# Antibody mutations at the interface with a DUF1659 protein

The target was a DUF1659 domain-containing protein from Desulfuribacillus.

Target sequence: MAVISDRIDTRVALVLNVGLDEKGNMKLSKKTYSRIKPAVTDEAIFNVANAIASLQDFELHGVERLDTNALDLE

Starting antibody Fv, numbered sequentially along each chain: VH: EVQLVESGGGLVQPGGSLRLSCAASGYTVSAYYINWVRQAPGKGLEWVGDIYISSGDTNYNQNFKDRFTISRDKSKNTAYLQMNSLRAEDTAVYYCARYVFDDNDNKLLDYWGQGTLVTVSS VL: DIQMTQSPSSLSASVGDRVTITCRASESLYLFGDNALNWFQQKPGKAPKLLIYSASNLQSGVPSRFSGSGSGTDFTLTISSLQPEDFATYYCHQDHMIPWAFGQGTKVEIK

Predicted starting complex, target first:
């Protein structure tokens, strides 16, 4: 019997640089989007993340993709 | 015939602690989320946070992250909401609800428990 | 965080009436072909019940008189012919961005 993996949830976090704190360290803000269809590609996610960041006038510091997979026997 | 049953509600004094349970039955796998949603008397619904039962990974509404902890016992298909430093404004009915994502559908919050009342009062 | 605003806060209607409830999100709920907007019905003393998911998809077992429409920031729940069992409070809900949020509710009362 083969192990199957179903990707049942994908969330995407945008890590935004929102300025500096009082000590001069980079101040980060995280926006997490849920209900991303599992079939959406990393390239599409990255492009959309950049578009969202550009509309908000913040530097995009990072993009994180979080996949949740259910494993079972076929 | 998924069923969710909340328990552990009751009367507690300000500054006190209480742990709520959400027991799931009729569902034999752990590939689902449990969400905690509360409703103060005469008010609307407020999302508290969630937990993925299989991994134990959690997300919180920032308003609660300092005082509330969500956990689970995978073997019992049970999620918990630990509430500390309770205040009068935490008085509410606390619901748990299942979130299941299907390959062909988006399913969300499709099964709810009946709720458990938490009253924070002197 | 995303704010969800429903209109009206309450309404009075008669059996057989067409009822329309609106929901506005403070930012778009559309991403990758999905509008992450859902509608719930809640009766006094009961848990909410899912009616509509993804703006317009009818949940299994929900009567066809319920329908949802809209995209982006503006969404509508319609009850085409109000029935006695439809007197309840209705909530929109977004599961687009954490933290998830509900609208303040719309109470539908019998006239």
């Amino acid at each position: 019997m083969a192990v199957i993996s179903d990707r049942i949830d994908t969330r995407v976090a945008l890590v935004l640089n929102v300025g500096l704190d009082e000590k001069g360290n980079m101040k980060l803000s995280k926006k997490t989007y849920s209900r991303i269809k599992p079939a959406v590609t990393d390239e599409a996610i990255f492009n959309v993340a950049n578009a969202i960041a550009s509309l908000q006038d913040f530097e995009l510091h990072g993009v994180e993709r979080l996949d949740t997979n259910a494993l079972d026997l076929e | 015939e998924v069923q969710l049953v909340e328990s552990g509600g009751g009367l507690v004094q300000p500054g006190g602690s209480l742990r709520l349970s959400c027991a799931a039955s009729g569902y034999t796998v752990s590939a689902y989320y449990i969400n905690w949603v509360r409703q103060a008397p005469g008010k609307g619904l407020e999302w508290v946070g969630d937990i993925y039962i299989s991994s134990g990974d959690t997300n919180y509404n920032q308003n609660f992250k300092d005082r509330f902890t969500i956990s689970r016992d995978k073997s019992k298909n049970t999620a918990y909401l630990q509430m500390n430093s309770l205040r009068a404004e935490d008085t509410a009915v606390y619901y748990c609800a299942r979130y299941v994502f299907d390959d062909n559908d988006n399913k969300l919050l499709d099964y709810w428990g009946q709720g458990t009342l938490v009253t924070v009062s002197s | 965080d995303i704010q969800m605003t429903q209109s009206p806060s309450s309404l009075s209607a008669s059996v057989g009436d067409r009822v329309t409830i609106t929901c506005r999100a403070s930012e778009s709920l559309y991403l990758f072909g999905d509008n992450a907007l859902n509608w719930f019905q809640q009766k006094p003393g009961k848990a909410p019940k899912l009616l509509i998911y993804s703006a317009s998809n009818l949940q299994s077992g929900v009567p066809s008189r319920f329908s949802g429409s809209g995209s982006g920031t503006d969404f509508t729940l319609t009850i085409s012919s109000l029935q006695p069992e439809d007197f309840a409070t209705y909530y929109c809900h977004q599961d687009h961005m954490i933290p998830w949020a509900f609208g303040q509710g719309t109470k539908v009362e019998i006239k």

All structures were modelled, and every verdict on whether binding rose, fell or held steady came from computation rather than measurement.

## CDR-H2 and the tip of CDR-L1

The first design combined VH Y52F with VL F32N, and predicted binding was weaker. VH F52 still lay against target I8 and T68, as the tyrosine had. The larger change was in CDR-L1, where VL F32 had nestled among target I36, V40 and the helix residues A44, I45 and V48. The small, polar asparagine left this hydrophobic patch and touched only target K37, while neighbouring VL L31 lost target Y33 and I36.

Uncovering the patch was the likelier cause, although the mutations were not tested separately. The starting antibody remained the baseline.

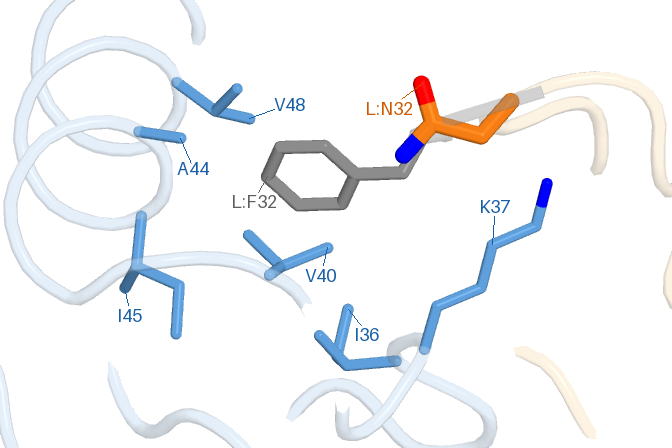
VL F32N beside target I36, K37, V40, A44, I45 and V48, with the old side chain in gray, the new one in orange and target residues in blue. Only one of the repeated predictions is pictured each time, with dashes for its possible hydrogen bonds; a bond that most other predictions lack is treated as absent in the text.

## CDR-H3 and the periphery

With VH D103Y, computed binding went up. The aspartate in CDR-H3 had made no lasting contact, whereas the tyrosine rested against target K37 and P38. An aromatic ring can cover a proline and the hydrocarbon stem of a lysine, and this added surface probably outweighed the loss of contact between VL L31 and target I36. The design became the baseline.

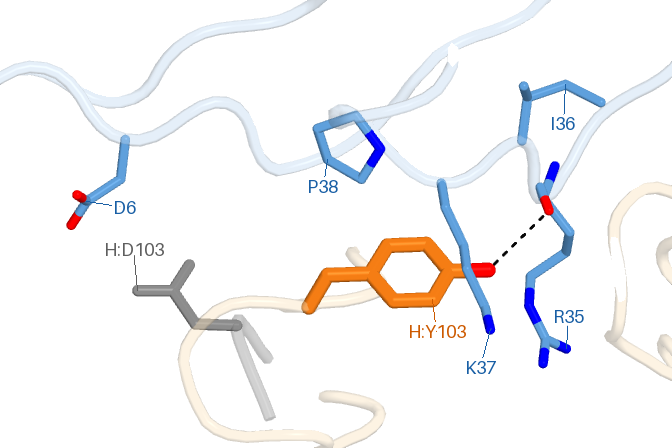
VH D103Y with target D6, R35, I36, K37 and P38.

VL Q59E, in CDR-L2, was predicted to be neutral. Neither side chain engaged the target, so the new negative charge had no partner. Elsewhere, VH Y103 picked up target I8, but the baseline was unchanged.

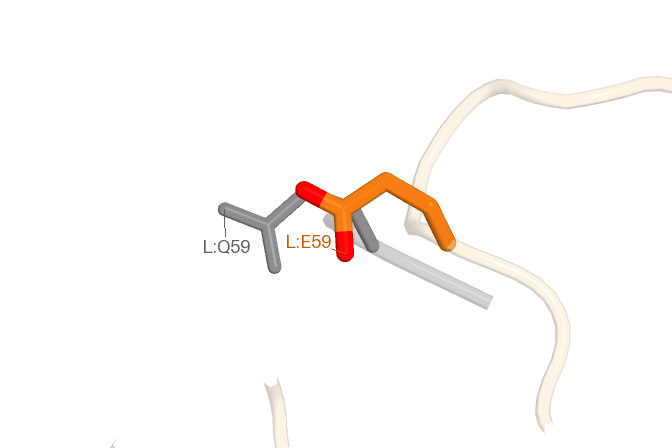
VL Q59E, with no target residue close enough to be drawn.

VH S54I likewise left predicted binding about the same. This CDR-H2 position stayed clear of the target with either residue, giving the extra hydrophobic bulk nothing to cover. The serine was kept.

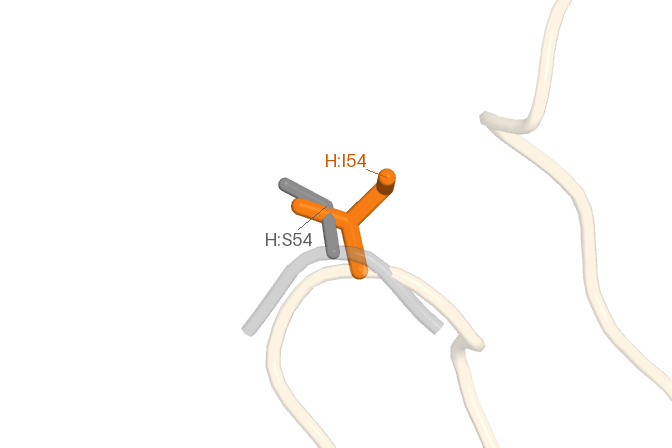
VH S54I, with no target residue within drawing range.

VH Y103F came out level with the baseline in the prediction. Phenylalanine preserved the contacts with target K37 and P38 and added target I36. This suggested that the ring mattered more than the hydroxyl, and the tyrosine stayed.

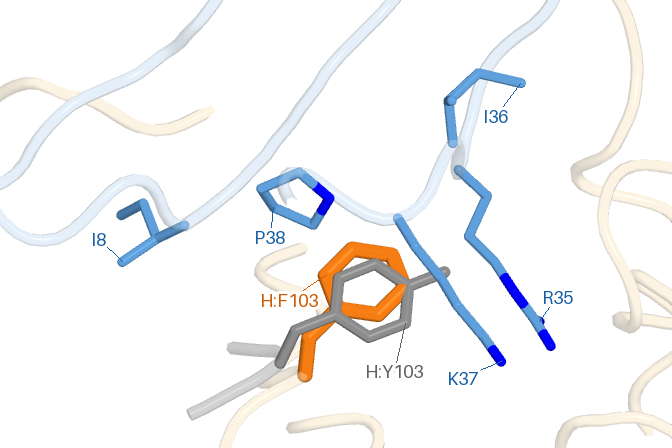
VH Y103F with target I8, R35, I36, K37 and P38.

## Around target R11 and R35

The design pairing VH Y33Q with VL D34I came out ahead in the prediction. In CDR-L1, VL D34 had formed a salt bridge with target R35; isoleucine gave that up and lay against both R35 and K37 of the target. Such basic residues have long nonpolar stems, and covering them can be worth more than an exposed ion pair.

In CDR-H1, VH Y33 had leaned on target R11, which the glutamine only grazed. VH Y52 now hydrogen-bonded to target D9 and R11, while VH F101 lost target R35 and VH Y103 lost target K37. This design alone could not apportion the credit, and both mutations entered the baseline.

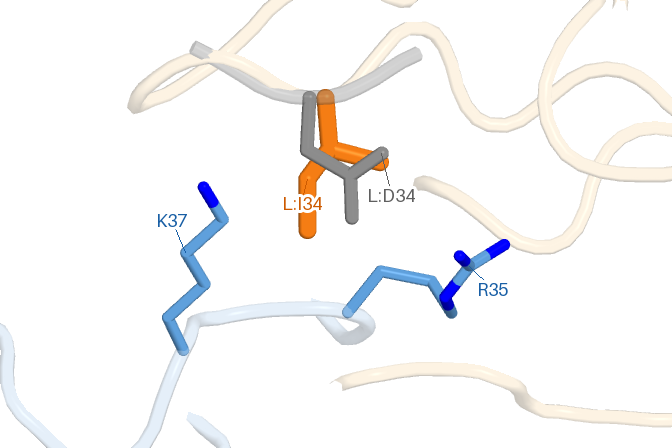
VL D34I with target R35 and K37.

Predicted binding held steady with VH S30H and VH F101L together. Position 30, in CDR-H1, remained out of contact. In CDR-H3, leucine kept the phenylalanine's contact with target D9 but no longer reached target I8, and VH Y52 let go of target R11. These contacts appeared dispensable, and neither mutation was retained.

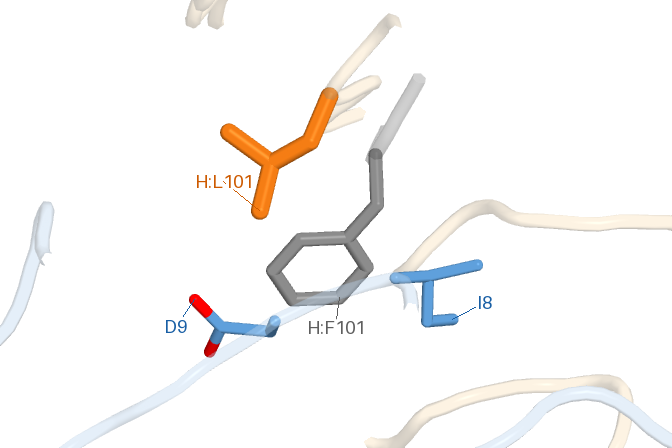
VH F101L with target I8 and D9.

The reversion VH Q33Y was predicted to be neutral. Tyrosine settled back against target R11, and VH Y52 lost its hydrogen bonds to target D9 and R11. Meanwhile VH F101 regained target R35, and VH Y103 regained target K37 and hydrogen-bonded to the backbone of target I36.

The two arrangements seemed about equally good. Because this design still carried VL I34, it pointed to VL D34I as the main source of the earlier gain. The baseline kept VH Q33.

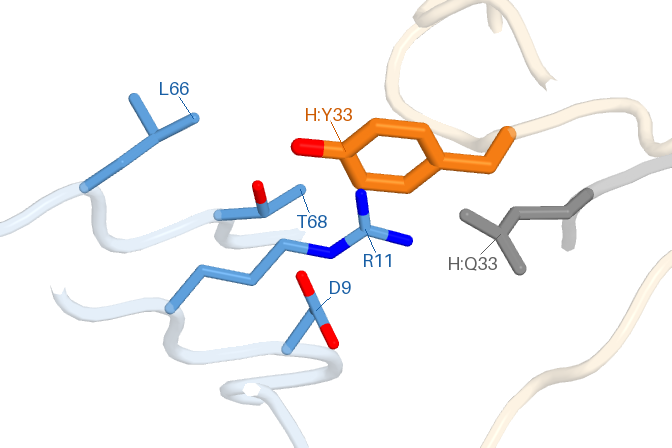
VH Q33Y with target D9, R11, L66 and T68.

## CDR-L3 and the heavy-chain contacts

Computed binding barely moved with VL M97E. Methionine in CDR-L3 had touched the target strand residues K31 and Y33, and glutamate held only the latter. The salt bridge that appeared with target K31 came from VL E27 rather than from the new residue, and may have offset the lost contact. The mutation was not carried forward.

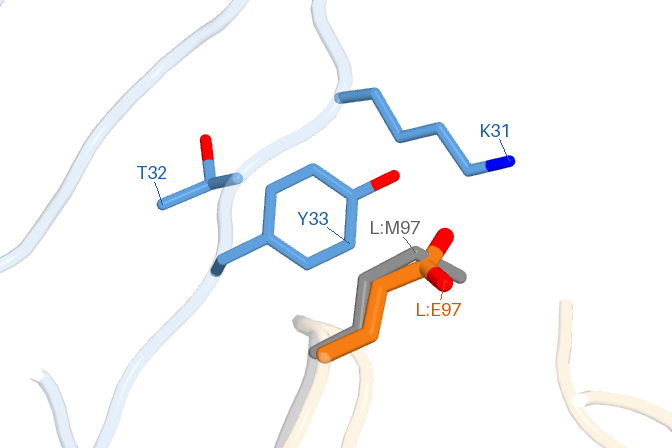
VL M97E with target K31, T32 and Y33.

Combining VH Y103D with VL H96L made predicted binding weaker. VH Y103, which in this baseline lay against target D6 and I8, gave way to an aspartate that engaged nothing. VL L96 preserved the histidine's contact with target Y33 and its backbone hydrogen bonds to target S34. Nearby, VL L31 lost target I36 and VL I34 lost target R35, and new polar links to target R11 and K31 did not compensate.

Undoing the beneficial VH D103Y was a plausible cause, but the leucine could also have contributed. The baseline stood.

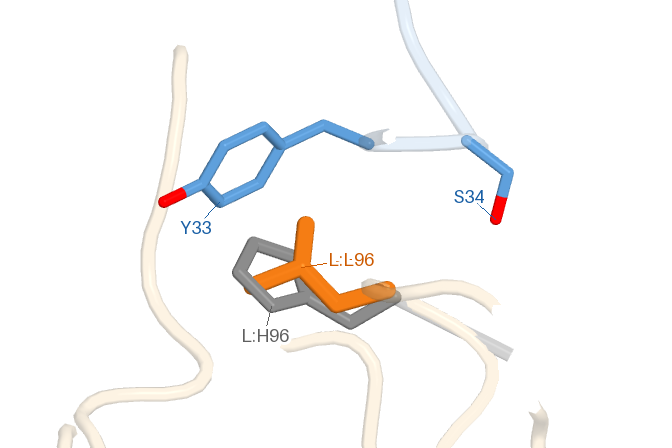
VL H96L with target Y33 and S34.

VH F101Y with VH D105Q finished roughly even with the baseline in the prediction. The ring at position 101 moved from target I8 and D9 to target R35, and VH Y52 no longer rested against target R11. VH D105 had only skimmed target R35 and K37, so little was lost when glutamine withdrew from them. This side of CDR-H3 appeared able to trade partners cheaply, and neither mutation was adopted.

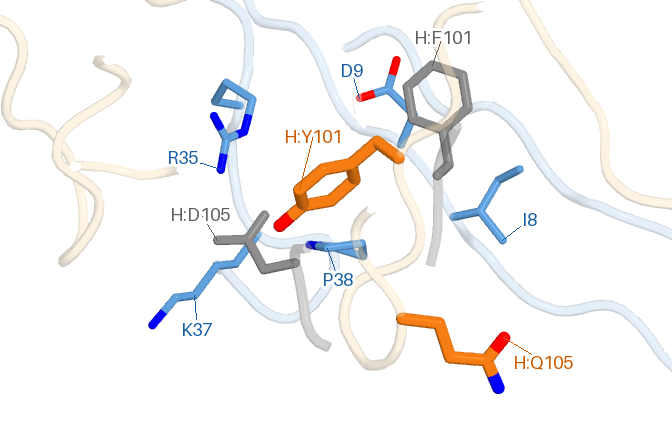
VH F101Y and VH D105Q with target I8, D9, R35, K37 and P38.

Computed binding went down sharply for VH Y52E with VL D95P. The glutamate lost the tyrosine's hold on target D9 and R11 and formed no salt bridge in return. Proline in CDR-L3 still touched target R35 and kept a backbone hydrogen bond to target S34, but could not replace the aspartate's salt bridge to R35. VL I34 also lost target R35, and VL W100 no longer lay against target S34.

The hydrogen bonds of VH Y52 had been lost before without a predicted cost, which cast more suspicion on the uncompensated arginine and the rigid proline. Removal of the VH ring could still have mattered, and both mutations were discarded.

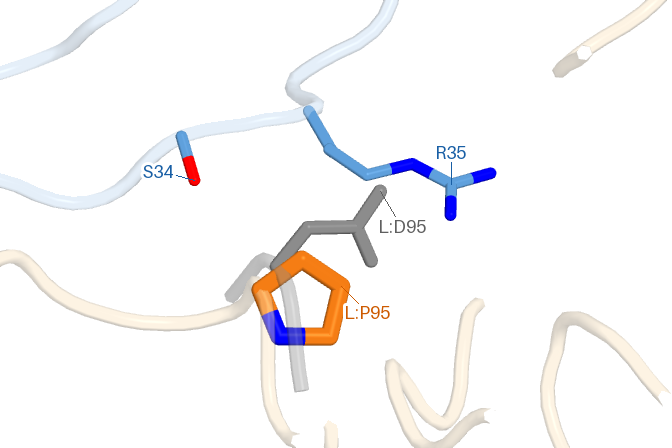
VL D95P with target S34 and R35.

On its own, VL H96K was predicted to be deleterious. Lysine retained the contact with target Y33 and the backbone bonds to target S34, so the local contacts did not explain the result. Elsewhere, VH F101 lost target I8 and VL L31 lost target I36, the latter also seen in the leucine design. The compact histidine ring may have supported the neighbouring loop better than either replacement, and it was kept.

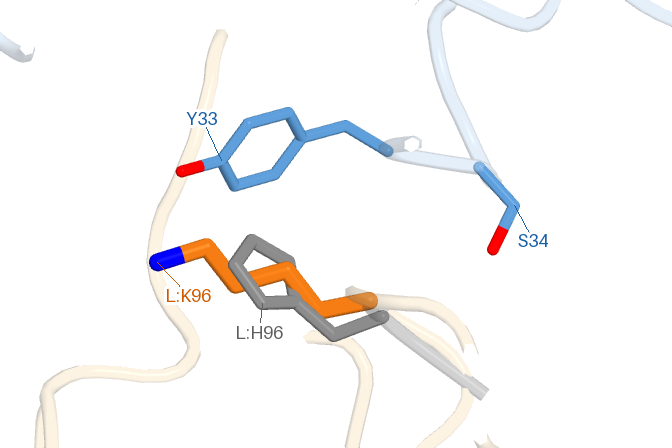
VL H96K with target Y33 and S34.

## The basic loop and the R11 strand

The design carrying VH D105W and VL A36E came out far behind in the prediction. Tryptophan turned a glancing approach into contact with target K37 and P38. Glutamate in CDR-L1 touched target R35, as alanine had, but made no salt bridge. VL I34 lost both R35 and K37 of the target, and VH Y52 lost its hydrogen bond to target R11.

Either larger side chain might have crowded out the isoleucine, and the glutamate also brought negative charge to a site already served by VL D95. Gains elsewhere did not make up the difference, and the baseline was retained.

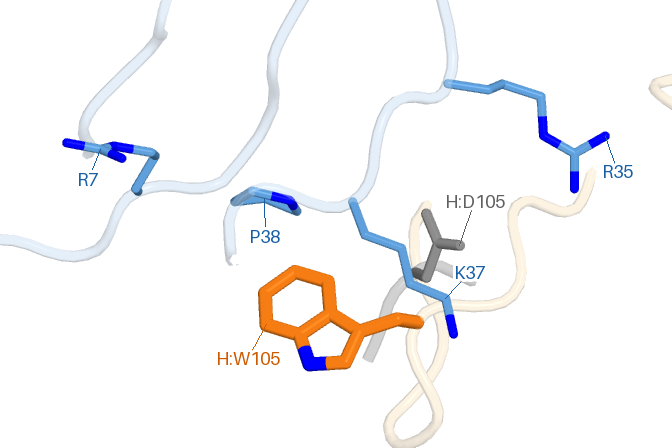
VH D105W with target R7, R35, K37 and P38.

VL W100F made little difference to predicted binding. Phenylalanine in CDR-L3 still covered target S34 but lacked the indole NH that had hydrogen-bonded to it. VL D95 and H96 also lost backbone bonds to that serine. An aromatic ring seemed sufficient here, though the tryptophan stayed.

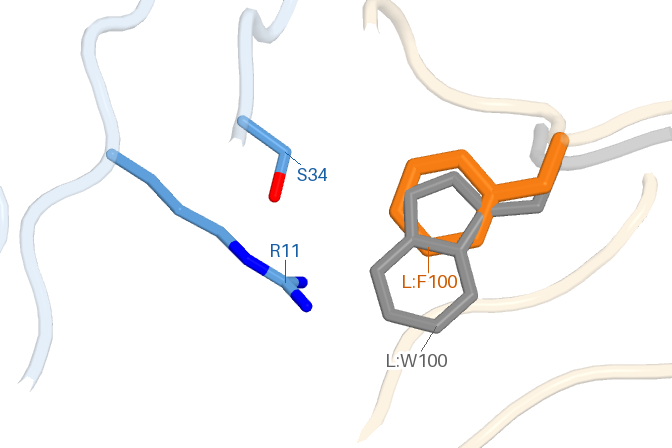
VL W100F with target R11 and S34.

Predicted binding was weaker with VH D50R and VH Y103A. In CDR-H2, the salt bridge from VH D50 to target R11 became a close encounter between positive charges, although VH D57 stepped in to pair with R11. Alanine at position 103 was too short to reach target D6 and I8, and VL H96 lost a backbone bond to target S34. Repulsion and the missing ring were both credible causes, and neither mutation was kept.

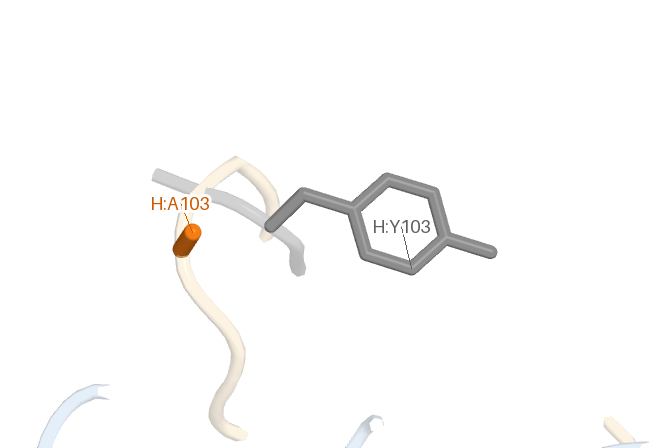
VH Y103A, shown with the old binder laid onto the new pose and no target residue close enough to be drawn.

## What the target wants from a binder

The best design carried VH Y33Q, VH D103Y and VL D34I. Its predicted binding was stronger than that of the starting antibody, with moderate confidence in the modelled interface.

Final sequence: VH: EVQLVESGGGLVQPGGSLRLSCAASGYTVSAYQINWVRQAPGKGLEWVGDIYISSGDTNYNQNFKDRFTISRDKSKNTAYLQMNSLRAEDTAVYYCARYVFDYNDNKLLDYWGQGTLVTVSS VL: DIQMTQSPSSLSASVGDRVTITCRASESLYLFGINALNWFQQKPGKAPKLLIYSASNLQSGVPSRFSGSGSGTDFTLTISSLQPEDFATYYCHQDHMIPWAFGQGTKVEIK

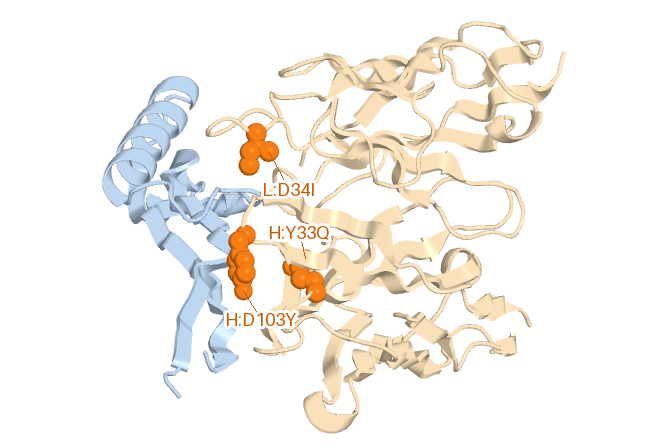
The whole final complex, with the target in pale blue, the binder in pale orange and the side chains that differ from the start as orange spheres.

The predictions most clearly favored an aromatic ring at VH 103, where tyrosine and phenylalanine were comparable, and isoleucine over aspartate at VL 34, against target R35 and K37. They also favored histidine at VL 96, within the CDR-L3 stretch that paired its backbone with target T32 and S34.

Less directly, since the evidence came from paired mutations, they favored a large hydrophobe at VL 32 for the patch around target I36 and the helix, a small residue at VL 36, and tyrosine at VH 52. The same caution applied to the aspartates at VL 95 and VH 50, facing target R35 and R11. VH 33, VH 101, VL 97 and VL 100 tolerated the alternatives tried, and mutations outside the contact surface offered nothing.

The changes to avoid, on these predictions, were stripping the ring from VH 103 or VL 32, placing lysine at VL 96, removing or reversing the charges that met the target's arginines, and crowding VL I34 away from target R35 and K37.